Side-chain changes in a minibinder against a Rhodomicrobium globin

The target was a globin from Rhodomicrobium.

Target sequence: MTYLNKIGGSQTVDRIIEEFFKRMDALPEARAVRDLHREDLAQTKGVMKRYFSEWLNRPAGIATPLGQSGLASRHATMPIGATERDAWMQCMREALHAVVTDEQIRSELEERLYQLADHLRNDEEK

Starting binder sequence: SERERLRQQLKANKFILFFLALFYFDFKGEGGHSAEKEAFLKEFEDFLDSYIKKIAELKAKLAQ

This is the structural model for those sequences.
Amino acid sequence: MTYLNKIGGSQTVDRIIEEFFKRMDALPEARAVRDLHREDLAQTKGVMKRYFSEWLNRPAGIATPLGQSGLASRHATMPIGATERDAWMQCMREALHAVVTDEQIRSELEERLYQLADHLRNDEEK
Amino acid sequence: SERERLRQQLKANKFILFFLALFYFDFKGEGGHSAEKEAFLKEFEDFLDSYIKKIAELKAKLAQ
């Protein structure tokens, strides 16, 4: 059974993404997201819901945040760093706590998401 | 002020880029190749590129 099925399907993903953006809007370092063009933000949310759903739809025993070591090296030039990782994880943890009530499933998702997020950042980004 | 607005826009665009890149690179690294997967990746790459360009523009304005 996939994580997508365990949390209640795409409707739950929609709730998580909306809660994520609500928390992001409340962070001082991310407040300006509200000022993004409405069309761009709506399109961006749609893409995020689609890919988060696809990520959650992987077999739970095969979802390996660390299994893509070549992936970690490919994103070293992205203009994103530890500040973005930490803020993202804070918003995602809060959204999961608001939407996913099963503590074991929530904890497993948080751990897998952190491992993936930790490999994404570019340490040279200021 | 205008500089403060630009700094906040830069932070917001980098924050969104982080989220998009997280799943893009994970999905790109997943095994298997199909025409459907390649089409998805191309569309997603266009999103990533637009945010990367915006960030570069904001950084350039802030350097002035």

Every structure described here, and every gain, loss or tie in binding, was computed rather than measured.

1. Phe47Leu changed a residue in the binder's second helix that lay against the target's Gln43 and Val47. The variant was predicted to outperform the starting design by a wide margin and became the baseline. Leucine kept both contacts, while binder Phe40 and Glu43 reached target Val47 and binder Asp26 gained a hydrogen bond to target Tyr51. The smaller side chain may have let its neighbours settle closer.

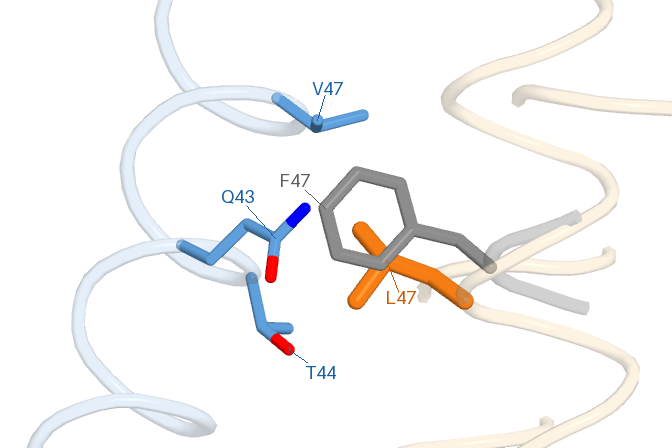
Phe47Leu, with the old side chain in gray, the new one in orange and target Gln43, Thr44 and Val47 in blue. These views use one predicted model apiece and draw its polar contacts as dashes; only those that persist from model to model count as bonds in the text.

2. Ile16Ala shortened a first-helix residue that touched target Phe21 and Met24. Carrying it, the binder was impaired in predicted binding, and isoleucine stayed. Alanine only grazed target Met24, Leu36 and Met48, and was probably too small to fill this hydrophobic patch.

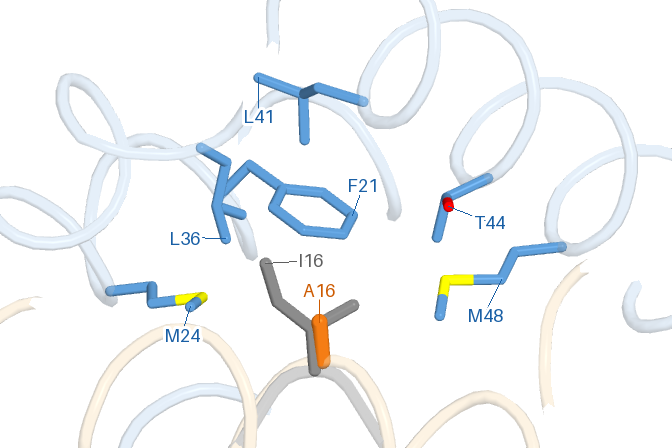
Ile16Ala among target Phe21, Met24, Leu36 and Met48.

3. Lys59Ile replaced a second-helix lysine that formed a salt bridge with target Glu125. For this binder, the change was computed to be binding-neutral and was not kept. Isoleucine found no lasting partner, suggesting that the salt bridge had contributed little.

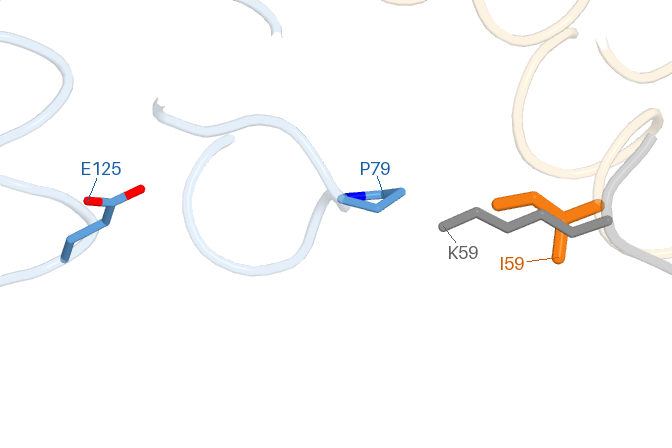
Lys59Ile near target Pro79 and Glu125.

4. Leu48Met altered a second-helix residue resting against target Met78. It seemed to enhance modelled affinity and was carried forward. Methionine kept that contact, while binder Phe23 reached target Met48 and binder Ser50 gained a hydrogen bond to target Asp40. The flexible, unbranched chain may have eased the seating of both helices.

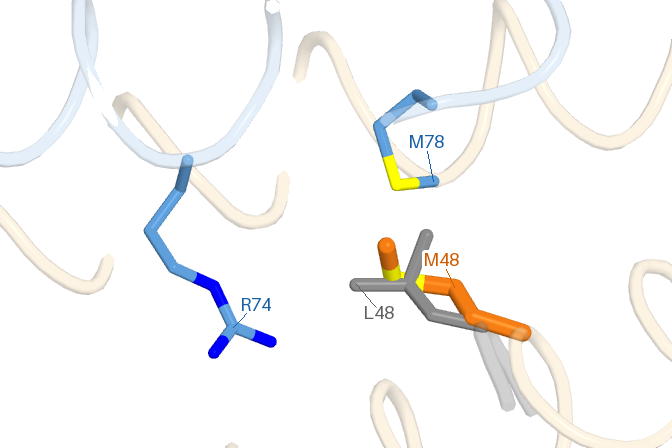
Leu48Met beside target Arg74 and Met78.

5. Phe40Asp put an acid in place of a second-helix ring that touched target Val47, Arg50 and Tyr51. The variant was predicted to fall far short of the baseline. Aspartate gave up those contacts and sat near target Glu54, so lost packing and charge repulsion probably both contributed.

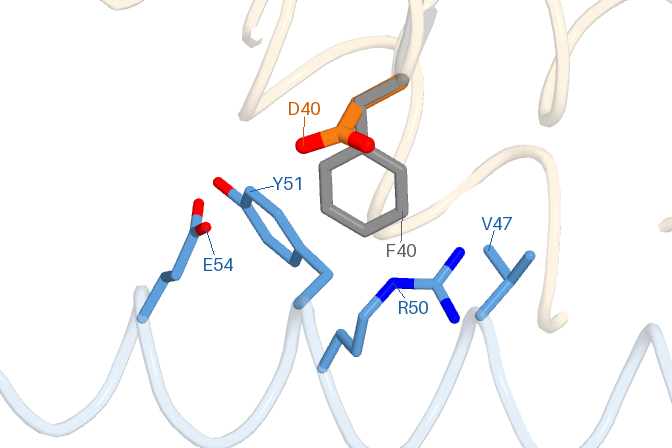
Phe40Asp with target Val47, Arg50, Tyr51 and Glu54.

6. Phe40Trp enlarged the same ring at target Val47, Arg50 and Tyr51. With this change, the binder's computed binding was severely impaired, and phenylalanine remained. Tryptophan touched target Arg50, Tyr51 and Glu54 but not Val47. Both replacements lost that valine, suggesting that the site required a particular fit that aromatic character alone could not supply.

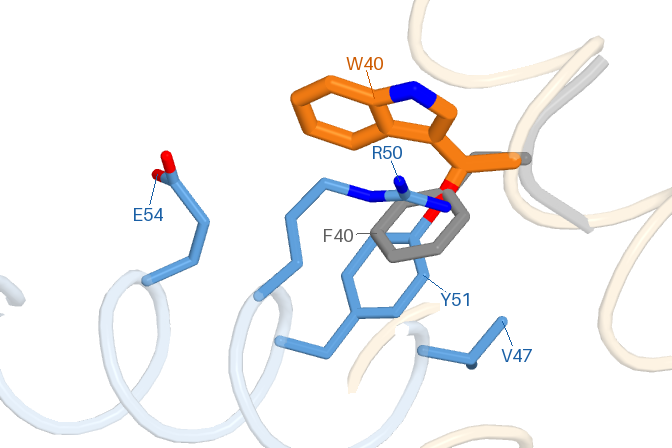
Phe40Trp with target Val47, Arg50, Tyr51 and Glu54.

7. Phe19Lys introduced a charge in the first helix, where the ring was surrounded by target Ile17, Phe20, Met48, Trp88 and Met92. The change was predicted to hinder binding greatly. The variant could not be placed reliably on the target, leaving its contacts unknown. Burying a charge in so nonpolar a pocket was the likely obstacle.

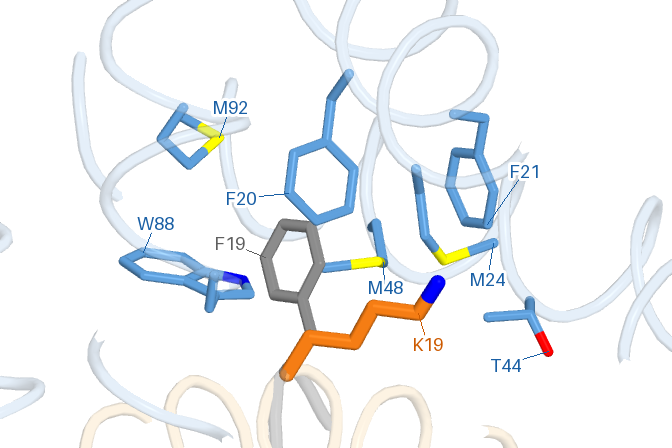
Phe19Lys amid target Phe20, Met48, Trp88 and Met92.

8. Phe27Asn changed a first-helix residue that leaned on target Tyr51 and made a backbone hydrogen bond with it. It appeared to diminish computed affinity sharply. Asparagine still touched the tyrosine, but the hydrogen bond disappeared and binder Phe23 lost target Leu116. A small amide was presumably a poor substitute for contact between rings.

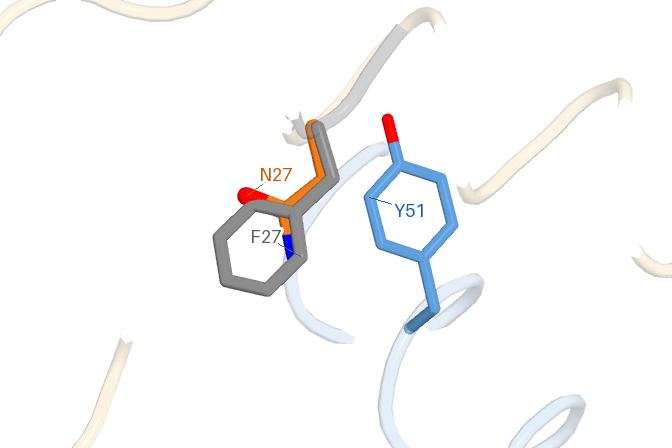
Phe27Asn beside target Tyr51.

9. Leu17Glu replaced a first-helix leucine lying along the target's loop residues Met78, Pro79 and Ile80. In the predictions, the variant heavily underperformed the baseline. Glutamate left these residues to hydrogen-bond with target His75, and binder Lys14 lost its salt bridge to target Glu84. The new polar contact apparently could not repay those losses.

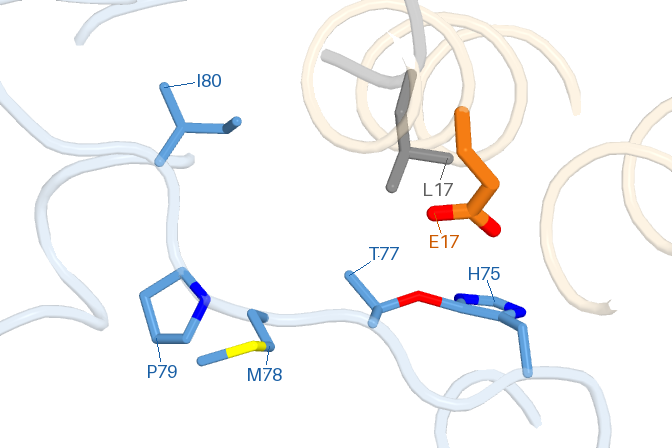
Leu17Glu with target His75, Met78, Pro79 and Ile80.

10. Phe23Met removed a first-helix ring that touched target Met48, Tyr51, Phe52 and Leu116. Carrying it, the binder was expected to bind far more weakly than the baseline. Methionine retained only target Met48 and Tyr51, and binder Ser50 lost its hydrogen bond to target Asp40. Although hydrophobic, methionine probably lacked the breadth to span this site.

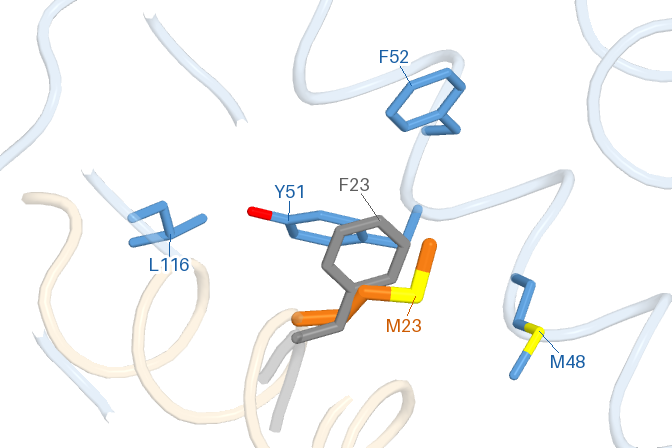
Phe23Met among target Met48, Tyr51, Phe52 and Leu116.

11. Phe44Val shrank a second-helix residue in contact with target Val47 and Tyr51. For this binder, the change strongly hindered modelled binding. Valine reached only target Val47, and binder Phe19 lost target Ile17 and Met92. Removing the ring may thus have disturbed the first helix's seating as well as the local packing.

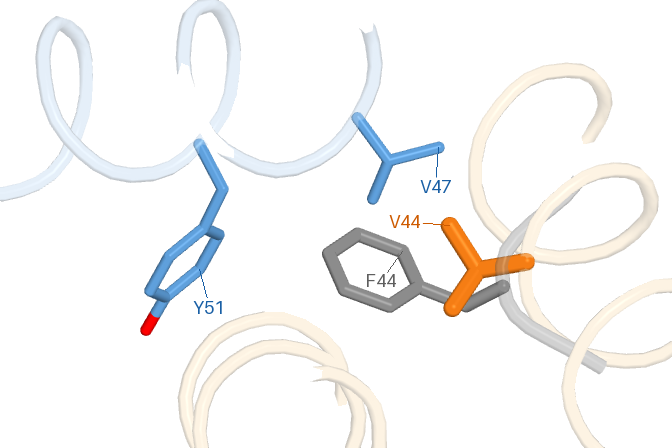
Phe44Val beside target Val47 and Tyr51.

12. Lys11Ala trimmed a first-helix lysine that lay against target Glu29. It seemed to enhance predicted affinity and joined the baseline. Alanine touched target Ala30 instead, with no contacts altered elsewhere. A compact residue that favors helices may have suited this target loop better than a long, flexible one.

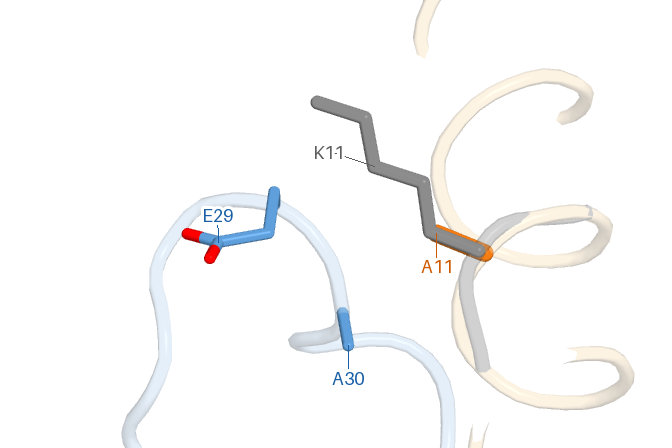
Lys11Ala near target Glu29 and Ala30.

13. Leu10Ala changed a first-helix residue that made no persistent contact with the target. The variant matched the baseline in computed binding and was set aside. Alanine likewise stayed clear of the target, which probably explained the tolerance.

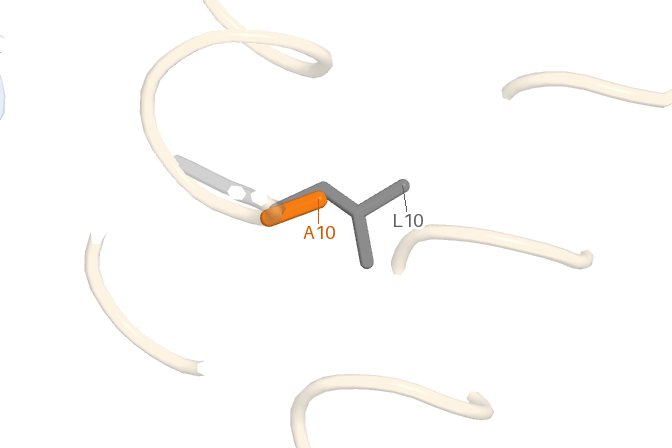
Leu10Ala, with no target residue near enough to be drawn.

14. Ile16Thr changed the isoleucine that now touched target Phe21, Met24 and Leu36. With threonine, the binder was essentially unchanged in predicted binding, and the baseline stood. Threonine kept target Phe21, while binder Ala12 shifted from target Val33 to Ala32 and binder Ala21 reached target Met78. Its branched side chain may have preserved enough bulk where alanine had not.

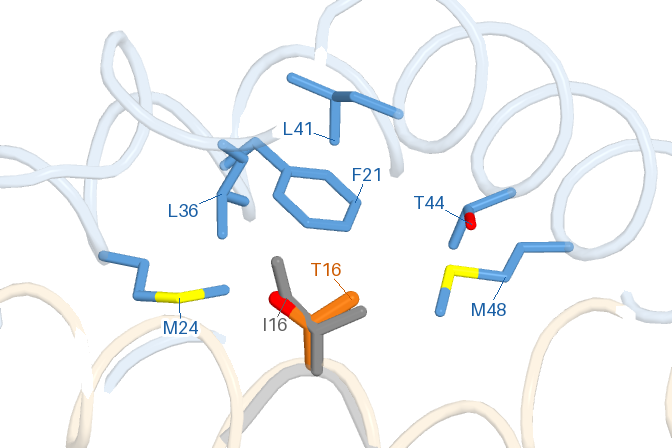
Ile16Thr among target Phe21, Met24, Leu36 and Met48.

15. Phe15Ile replaced a first-helix ring touching target Met24, Leu27, Glu29, Ala30, Glu84 and Ala87. The change was predicted to help binding and was kept. Isoleucine retained only target Met24 and Ala87, but binder Gln8 and Ala12 reached target Ala30, and binder Gln9 reached target Asp35. Reduced bulk may have let this end of the helix approach more closely.

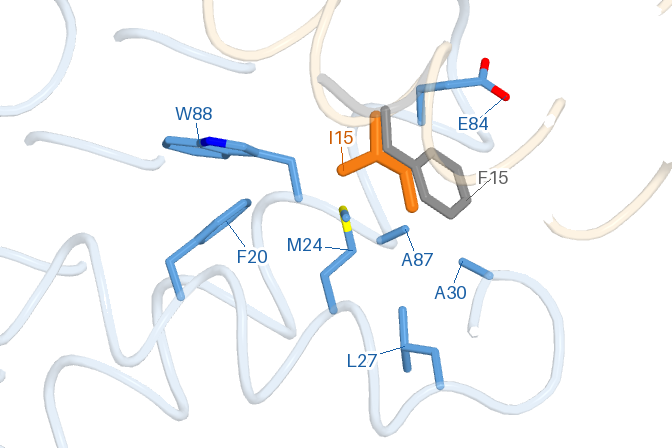
Phe15Ile with target Met24, Leu27, Ala30, Glu84 and Ala87.

16. Glu45Asp shortened a second-helix acid that had no regular partner on the target. It seemed to leave modelled affinity intact and was not adopted. Aspartate formed a salt bridge with target Arg74, and binder Phe25 regained target His75. The cost of stripping water from the charges may have offset their attraction.

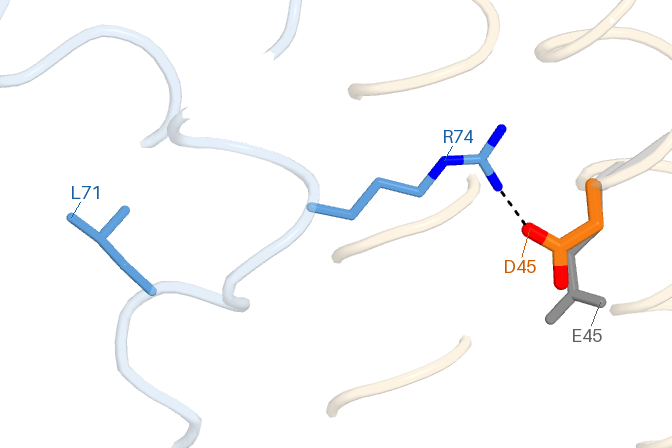
Glu45Asp near target Leu71 and Arg74.

17. Phe25Leu altered a first-helix residue resting on target Leu120. The variant stood level with the baseline in predicted binding and was not carried forward. Leucine touched target Leu71 as well as Leu120, suggesting that an aliphatic side chain served as well as a ring here.

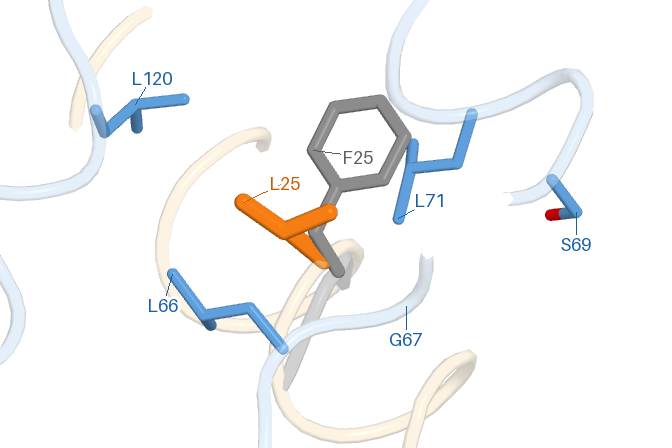
Phe25Leu with target Leu66, Leu71 and Leu120.

18. Glu30Tyr replaced a residue in the binder's loop that formed a salt bridge with target Arg58. Carrying it, the binder was about unchanged in computed binding, and glutamate stayed. Tyrosine lay against the same arginine, perhaps trading the charge pair for packing of similar worth.

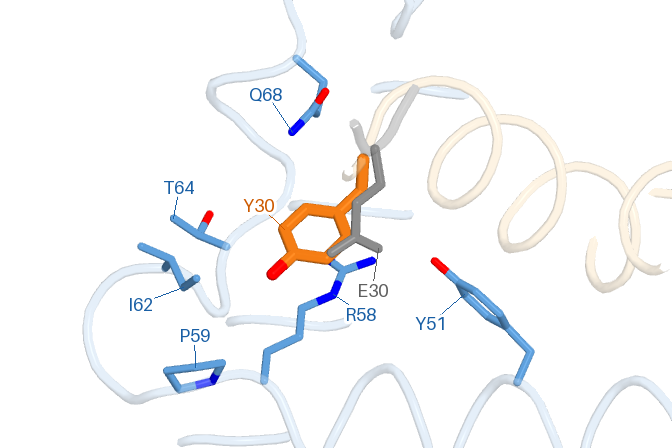
Glu30Tyr near target Tyr51, Arg58 and Pro59.

The best design overall carried Lys11Ala + Phe15Ile + Phe47Leu + Leu48Met. It was predicted to bind far better than the starting design, and its interface was modelled with confidence.

Final binder sequence: SERERLRQQLAANKIILFFLALFYFDFKGEGGHSAEKEAFLKEFEDLMDSYIKKIAELKAKLAQ

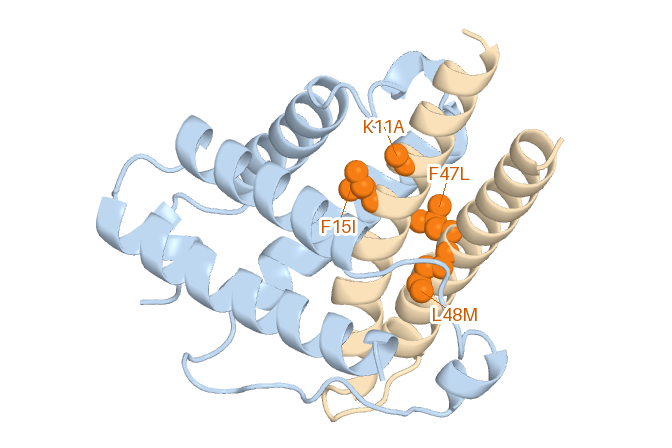
The final complex, with the target in pale blue, the binder in pale orange and the side chains that differ from the start as orange spheres.

Against this target, the predictions favored a hydrophobic, largely aromatic binding face. On the binder's first helix, this meant Phe19 in the pocket around target Trp88, Leu17 along target Met78 to Ile80, and Phe23 and Phe27 beside target Tyr51. On the second, it meant Phe40 and Phe44 over target Val47 and Tyr51. Around that core, they preferred smaller or more flexible binder residues: alanine at 11, isoleucine at 15, leucine at 47 and methionine at 48. Position 16 accepted either isoleucine or threonine.

The predictions disfavored the charges tried at binder positions 17, 19 and 40, loss of the ring at 23, 27 or 44, tryptophan at 40 and alanine at 16. They were largely indifferent to the changes at 10 and 25, and to salt bridges made or broken at 30, 45 and 59.